The starting design is a 125-residue nanobody directed at a bacterial HicB family antitoxin, part of a type II toxin-antitoxin system.

Target sequence: MGDQERYDISEVSLKPSLLTVIIFPDSGRYVAKCPELDLATEMDTPHEAVEAIVQMLKEYAEDYHSREEMFARSPNRAHHKPYIDVLLECKTDWDIQELLEIKYGHLHLQPVSTGVA

Starting binder sequence: QVQLVESGGGSVQAGGSLRLSCAASGQISSINLMGWFRQAPGKEREGVAALWVDTGIPYYADSVKGRFTVSLDNAKNTVYLQMNSLKPEDTALYYCAALVRTVTSSGGIKRTTYWGQGTQVTVSA

Modelled complex:
Amino acid sequence: MGDQERYDISEVSLKPSLLTVIIFPDSGRYVAKCPELDLATEMDTPHEAVEAIVQMLKEYAEDYHSREEMFARSPNRAHHKPYIDVLLECKTDWDIQELLEIKYGHLHLQPVSTGVA
Amino acid sequence: QVQLVESGGGSVQAGGSLRLSCAASGQISSINLMGWFRQAPGKEREGVAALWVDTGIPYYADSVKGRFTVSLDNAKNTVYLQMNSLKPEDTALYYCAALVRTVTSSGGIKRTTYWGQGTQVTVSA
């Protein structure tokens, strides 16, 4: 039997919502930022930046779990726990990808075409 | 209601190439993520490559990085998997997947993954 259609009805739920990854250019490179967990990384391409932040999510969730007493008591990190619990349930990178909403950040300033038509 | 139809599978010797296609039809405007999974006999189904539709940003499993390329033709609603430098361990049934997100009446988000029927890839030594 192949995989079943997934039903994840997130009505008015206590579960955390999607994690956000904002990609924006910075000084010739690309930053990926996950504001919900206050994580950021920078790579040469958007693709590499997304790969790096997915790896950071995995590593952070494992680190949080291994030192949970420290993180759960931190005023700056205690609220991350619901997201950590969801990340730790992920078995594959696809499971993590399903949690992500990828956005290009900040204003797209369209270059003024020379106005010359 | 999304239907996915894969094609392009076949047999090839190690080092060869194949290109898989997955045509999506139905209510495709809500597709957020499209990708490829594979399942070899006796193994669990594993993710191979994916692409976020709105941004075009791809994602790859470590085992296929540098060898496989996922791409999307929005005009045809078709995702492709270009597989180069194929190895016997790439032998598997390859499935297309599409993640659809919809807003429920209560304001939550429903996530539904649709699957294709699969296309066989066989790589001989």

Residues are numbered sequentially along each chain, not by an antibody scheme. None of these binders has been made or tested, so every structure and binding effect is a computed prediction.

The binder's Leu33, Phe37, Ala50 and Ala97 gather around the target's helical Trp94. Its CDR2 loop spans a surface from the target's Pro46, His47 and Val50 to the strand carrying Ile102 and Tyr104, while CDR3 reaches the target's Leu18, Glu98 and Leu100. At the edge, the binder's Lys65 forms a salt bridge with the target's Glu51. Each mutant is built from, and compared with, the best design so far.

## Mutant 1: positions 59 and 112

The binder receives tryptophan in place of Tyr59 and proline in place of Thr112. Tyr59 lies against the target's Glu51, Val54, Asp93 and Gln97, hydrogen bonding to Asp93; Thr112 has no lasting contact. Introduced into this binder, the pair is a major predicted setback for binding.

The binder docks differently, with Trp59 against the target's Thr20 and Lys103, and Pro112 grazing its Lys33 and Asp38. Losing the tyrosine hydroxyl may matter, though proline could also distort CDR3. The starting design stays.

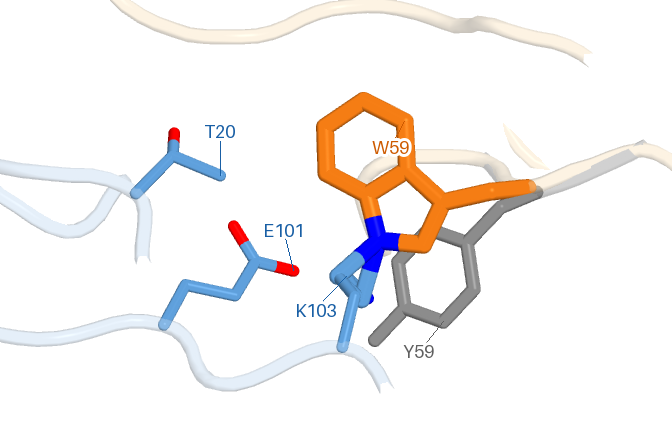
Tryptophan (orange) in place of Tyr59 (gray) near the target's Thr20, Glu101 and Lys103 (blue), with the old binder overlaid on the new pose. These views use one predicted model apiece and draw its polar contacts as dashes; some don't hold up in repeat predictions, and the text doesn't count them.

## Mutant 2: positions 52 and 106

Here phenylalanine stands in place of Trp52, which contacts the target's Val50, Gln97, Leu100 and Ile102, and proline in place of Ser106, which brushes its Val12. Should the binder carry both, its affinity for the target is predicted to rise.

Phe52 keeps the same partners, and Pro106 makes no stable contact. The smaller ring may fit this largely hydrophobic patch better, or proline may stiffen CDR3. Both mutations are carried forward.

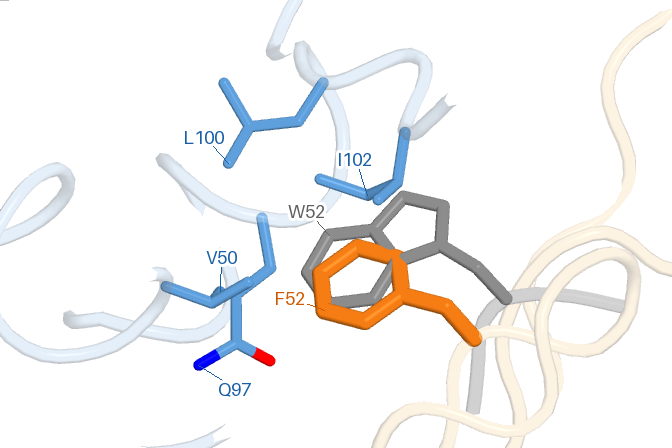
Phenylalanine in place of Trp52, with the target's Val50, Gln97, Leu100 and Ile102.

## Mutant 3: positions 33, 55, 59 and 109

This mutant has proline in place of Leu33, arginine in place of Thr55, lysine in place of Tyr59 and valine in place of Ile109. On the target, Leu33 touches Trp94 and Gln97, Thr55 touches Ile102 and Tyr104, Tyr59 bonds to Asp93, and Ile109 meets Ser17 and Leu18. For this variant, the predicted strength of binding shrinks sharply.

No reliable binding arrangement emerges. Several contact sites change together, so none can be singled out, and the set is dropped.

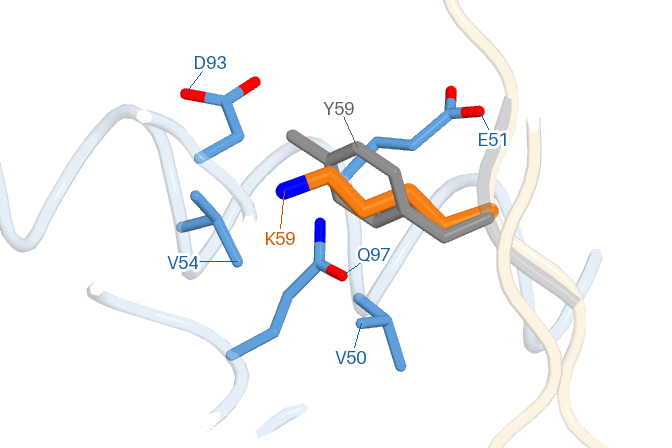
Lysine in place of Tyr59, overlaid on the earlier pose, with the target's Val50, Glu51, Val54, Asp93 and Gln97.

## Mutant 4: positions 57 and 106

Methionine goes in place of Ile57, which rests on the target's Pro46, His47, Val50 and Tyr104, and tyrosine in place of Pro106, which has no regular partner. In this variant, the binder's modelled hold on the target is much weaker.

The binder shifts, yet Met57 keeps those neighbors and Tyr106 finds none. The contacts do not explain the loss, and neither mutation is kept.

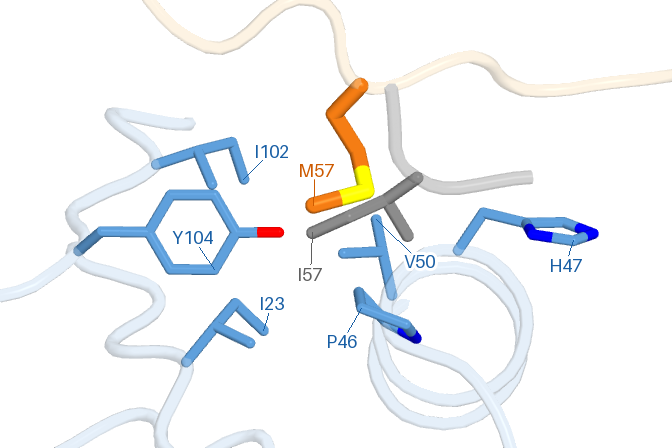
Methionine in place of Ile57, with the target's Ile23, Pro46, His47, Val50, Ile102 and Tyr104.

## Mutant 5: position 50

The mutation is leucine in place of Ala50, whose methyl group meets the target's Trp94. The computed binding call is greatly weakened relative to the best design so far.

The binder can no longer be placed with confidence. There is probably no room for a larger side chain beside the tryptophan ring, and Ala50 stays.

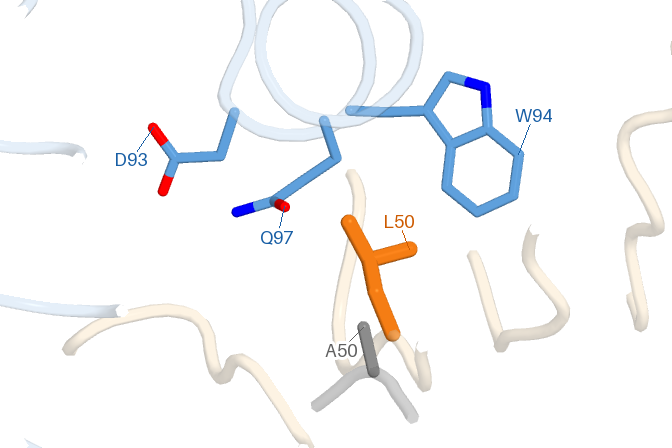
Leucine in place of Ala50, with the target's Asp93, Trp94 and Gln97.

## Mutant 6: position 33

Next comes alanine in place of Leu33, a neighbor of the target's Trp94 and Gln97. The predicted verdict is severely reduced binding.

The binder adopts another orientation, and Ala33 reaches only Trp94. Leucine's bulk probably fills space that helps seat the binder against this helix, so Leu33 is retained.

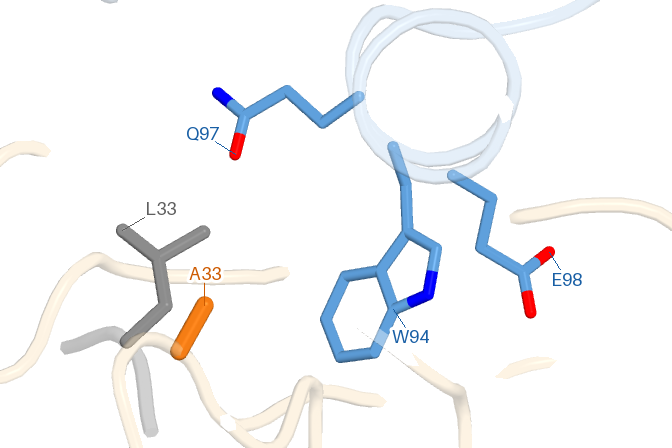
Alanine in place of Leu33, with the target's Trp94, Gln97 and Glu98.

## Mutant 7: position 57

This mutant carries leucine in place of Ile57, which contacts the target's Pro46, His47, Val50 and Tyr104. Introduced into this binder, leucine is predicted to be a roughly neutral change.

Leu57 keeps Pro46 and Tyr104 but lets go of His47 and Val50. A similarly sized hydrophobic group seems sufficient, even when differently branched. With nothing gained, Ile57 stays.

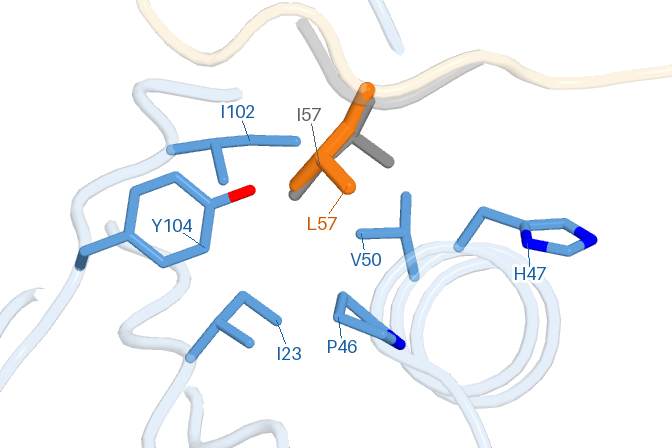
Leucine in place of Ile57 near the target's Ile23, Pro46, His47, Val50, Ile102 and Tyr104, with the old binder overlaid on the new pose.

## Mutant 8: position 99

In CDR3, serine goes in place of Leu99, which leans against the target's Glu98. Should the binder carry this serine, its affinity is expected to rise.

Ser99 hydrogen bonds to Glu98 and also touches the target's Trp94, while the binder's Leu33 now reaches Glu98. A small hydroxyl donor likely suits the carboxylate better than a hydrocarbon does, and may let the surfaces close together. Ser99 is carried forward.

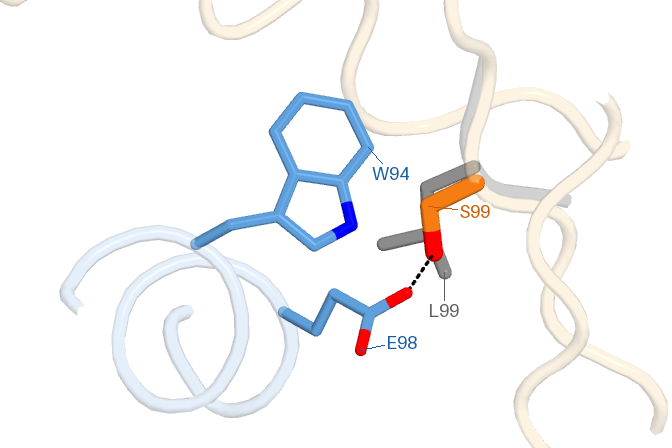
Serine in place of Leu99, with the target's Trp94 and Glu98.

## Mutant 9: positions 32, 56, 58 and 104

The binder takes histidine in place of Asn32, aspartate in place of Gly56, leucine in place of Pro58 and isoleucine in place of Thr104. Asn32 skims the target's Glu98 and Pro58 rests on its His47; the others have no lasting contact. For this variant, the computed strength of binding grows.

His32, Asp56 and Ile104 lightly touch the target's Glu98, His47 and Val12, respectively. Leu58 adds a backbone hydrogen bond to His47, and the binder's Thr55 gains one to the target's Tyr104. Ile57 gains the target's Ile23 and Ile102, while Phe52 loses its Val50 and Tyr59 its Val54. A resettled CDR2 may explain the gain, but no single mutation can be credited. All four are carried forward.

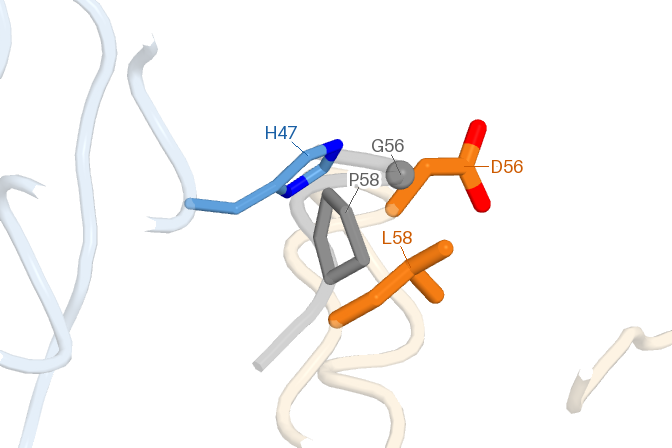
Leucine in place of Pro58 and aspartate in place of Gly56, with the target's His47.

## Mutant 10: position 109

Serine is tried in place of Ile109, which touches the target's Leu18. In this variant, the binder's predicted hold is essentially unchanged.

The binder moves somewhat, and Ser109 has no steady partner. The hydrophobic contact appears dispensable, but removing it gains nothing, so Ile109 stays.

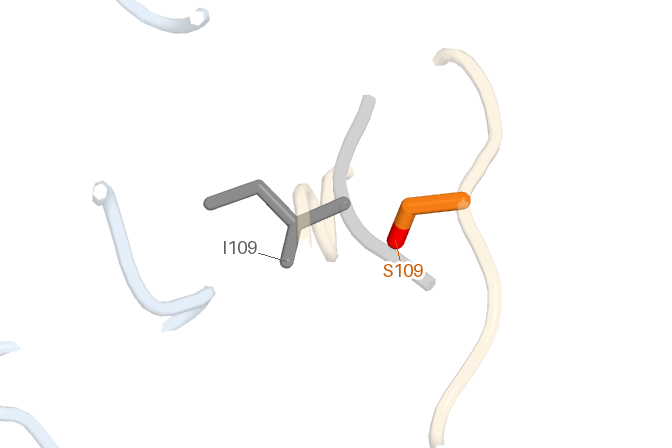
Serine in place of Ile109, with the old binder overlaid on the new pose and no target residue near enough to draw.

## Mutant 11: position 58

Proline returns in place of Leu58, which both touches the target's His47 and bonds to it through the backbone. The computed binding call is about level with the best design so far.

Pro58 still touches His47 but, lacking an amide hydrogen, loses the bond. Ile57 trades the target's Ile23 and Ile102 for its Tyr104, and Phe52 and Tyr59 regain its Val50 and Val54. The binder's Asp62 also leaves the target's like-charged Glu51. These changes may cancel, suggesting that leucine is not essential to the gain in mutant 9. Leu58 nevertheless remains.

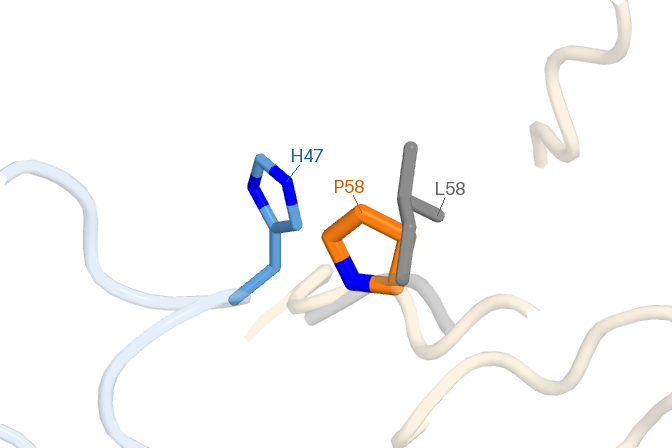
Proline in place of Leu58, with the target's His47.

## Mutant 12: position 55

Valine goes in place of Thr55, which lies along the target's Ile102 and Tyr104, with a backbone hydrogen bond to the latter. The predicted verdict is virtually unchanged binding.

Val55 preserves all of this, while Phe52 regains the target's Val50 and Ile57 loses its Ile102. Valine resembles threonine in shape, so the hydroxyl is probably unimportant. Thr55 is kept.

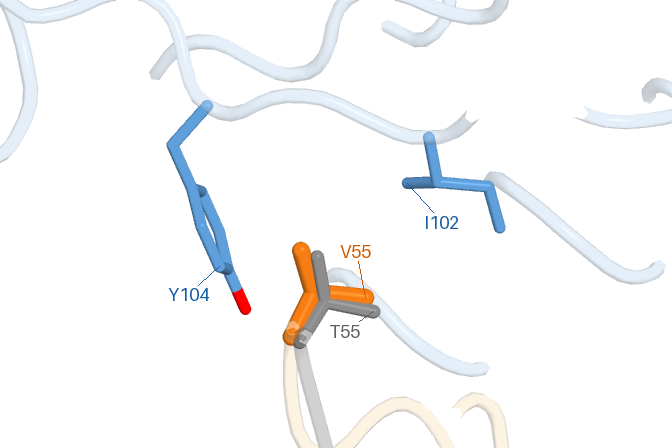
Valine in place of Thr55, with the target's Ile102 and Tyr104.

## Mutant 13: position 52

This mutant has proline in place of Phe52, whose ring meets the target's Gln97, Leu100 and Ile102. Introduced into this binder, proline is a severe setback for predicted binding.

No dependable docking is found. Proline removes the aromatic surface that both tryptophan and phenylalanine supply, and it may also deform CDR2. Phe52 stays.

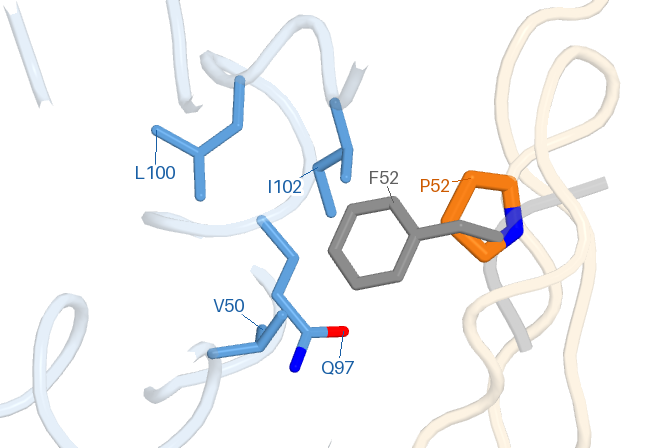
Proline in place of Phe52, with the target's Val50, Gln97, Leu100 and Ile102.

## Mutant 14: positions 33, 55, 56 and 101

The mutations are valine in place of Leu33, leucine in place of Thr55, threonine in place of Asp56 and histidine in place of Arg101. On the target, Leu33 contacts Trp94, Gln97 and Glu98, Thr55 contacts Ile102 and Tyr104, and Asp56 grazes His47. Arg101 touches the target's Leu18, bonds to its Leu100 backbone and forms a salt bridge with its Glu101. Should the binder carry this set, its affinity is expected to fall steeply.

The model cannot settle on a binding mode. Shortening Leu33 and losing arginine's reach and charge are plausible causes, though neither is isolated. The set is discarded.

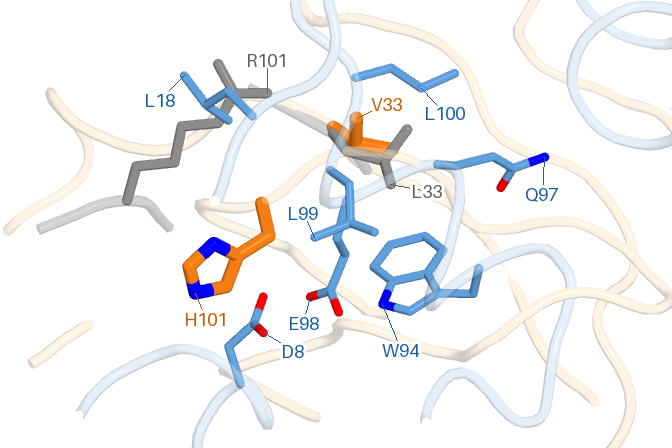
Histidine in place of Arg101 and valine in place of Leu33, overlaid on the earlier pose, with the target's Asp8, Leu18, Trp94 and Gln97 through Leu100.

## Mutant 15: positions 104 and 112

Lysine goes in place of Ile104 and glutamine in place of Thr112, residues that only skim the target's Val12 and Glu98, respectively. For this variant, the predicted strength of binding persists at about the same level.

The binder shifts, Lys104 meets the target's Leu14, and Gln112 still skims Glu98. The binder's Arg101 loses its salt bridge, which suggests that bridge is not indispensable. Neither mutation is adopted.

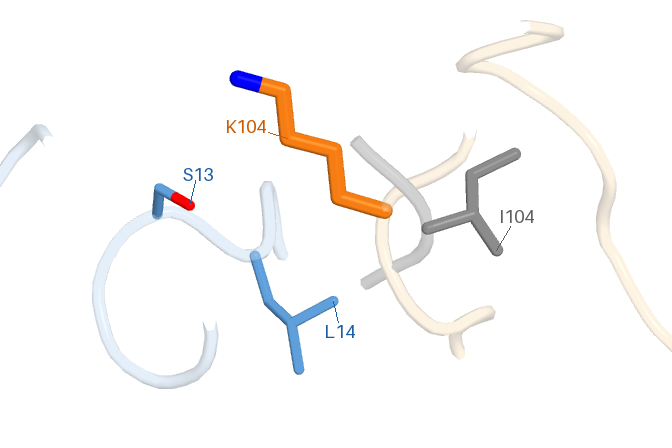
Lysine in place of Ile104 near the target's Ser13 and Leu14, with the old binder overlaid on the new pose.

## Mutant 16: position 104

Serine now stands in place of Ile104, which is in slight contact with the target's Val12. In this variant, the binder's modelled hold is about the same.

Ser104 has no lasting contact. With isoleucine, lysine and serine all tolerated, the position probably contributes little. Ile104 remains.

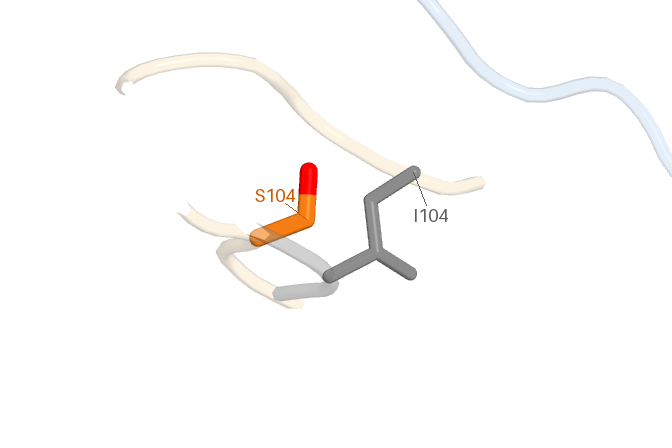
Serine in place of Ile104, with the old binder overlaid on the new pose and no target residue within drawing range.

## Mutant 17: position 33

Histidine goes in place of Leu33, which sits against the target's Trp94, Gln97 and Glu98. The computed binding call is weakened relative to the best design so far.

His33 keeps Trp94 and Gln97, even hydrogen bonding to Gln97, but loses Glu98. Elsewhere, Tyr59 regains the target's Val54 and Asp62 moves away from its Glu51. Together with the alanine result, this suggests that the site wants both bulk and hydrophobicity. Leu33 stays.

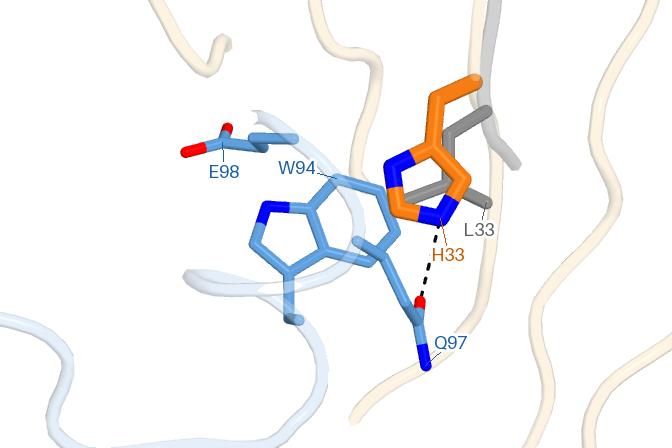
Histidine in place of Leu33, with the target's Trp94, Gln97 and Glu98.

## Mutant 18: positions 35 and 109

The binder takes tyrosine in place of Gly35, which just reaches the target's Trp94, and leucine in place of Ile109, which contacts its Leu18. The predicted verdict is greatly reduced binding.

No trustworthy complex emerges. Since position 109 tolerates serine, the likelier cause is tyrosine crowding the space for Trp94, although it is not tested alone. Both mutations are dropped.

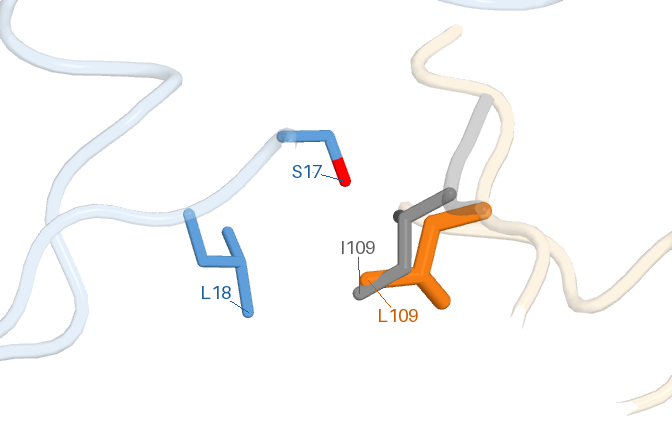
Leucine in place of Ile109, overlaid on the earlier pose, with the target's Ser17 and Leu18.

## The resulting design and what the target wants

The best design overall is mutant 9, which carries His32, Phe52, Asp56, Leu58, Ser99, Ile104 and Pro106. It is predicted to bind far better than the starting design, with a confidently modelled interface.

Final binder sequence: QVQLVESGGGSVQAGGSLRLSCAASGQISSIHLMGWFRQAPGKEREGVAALFVDTDILYYADSVKGRFTVSLDNAKNTVYLQMNSLKPEDTALYYCAASVRTVISPGGIKRTTYWGQGTQVTVSA

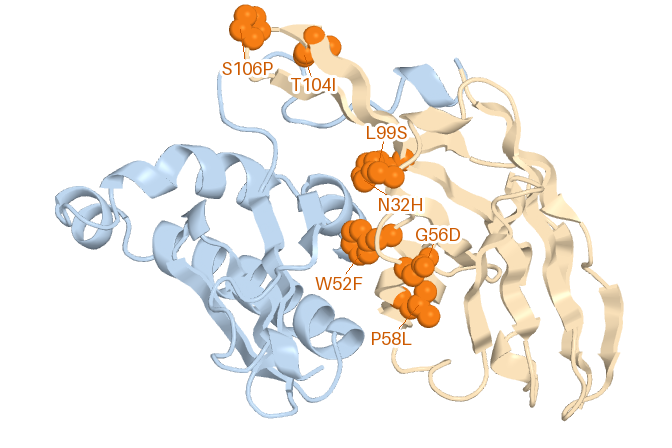
The final complex, with the target pale blue, the binder pale orange and side chains that differ from the start as orange spheres.

The predictions favor a snug cradle for the target's Trp94, with hydrophobic bulk from the binder's Leu33, small Ala50 and probably Gly35, and Phe37 and Ala97 alongside. Beside the target's Glu98, they prefer a small hydrogen bond donor, serine, at binder position 99.

In CDR2, they favor an aromatic ring at 52 against the target's Leu100 and Ile102, threonine or valine at 55, and isoleucine or leucine at 57. The binder's Tyr59, bonded to the target's Asp93, and Arg101, bonded to its Leu100 backbone, look worth keeping, though both are only changed in combination. Binder positions 58, 104 and 109 are more forgiving.

The predictions argue against enlarging the binder's Ala50 or, less certainly, Gly35, against shrinking Leu33 or making it polar, and against proline at 52. A new hydrogen bond helps only where the side chain also appears to suit its surroundings.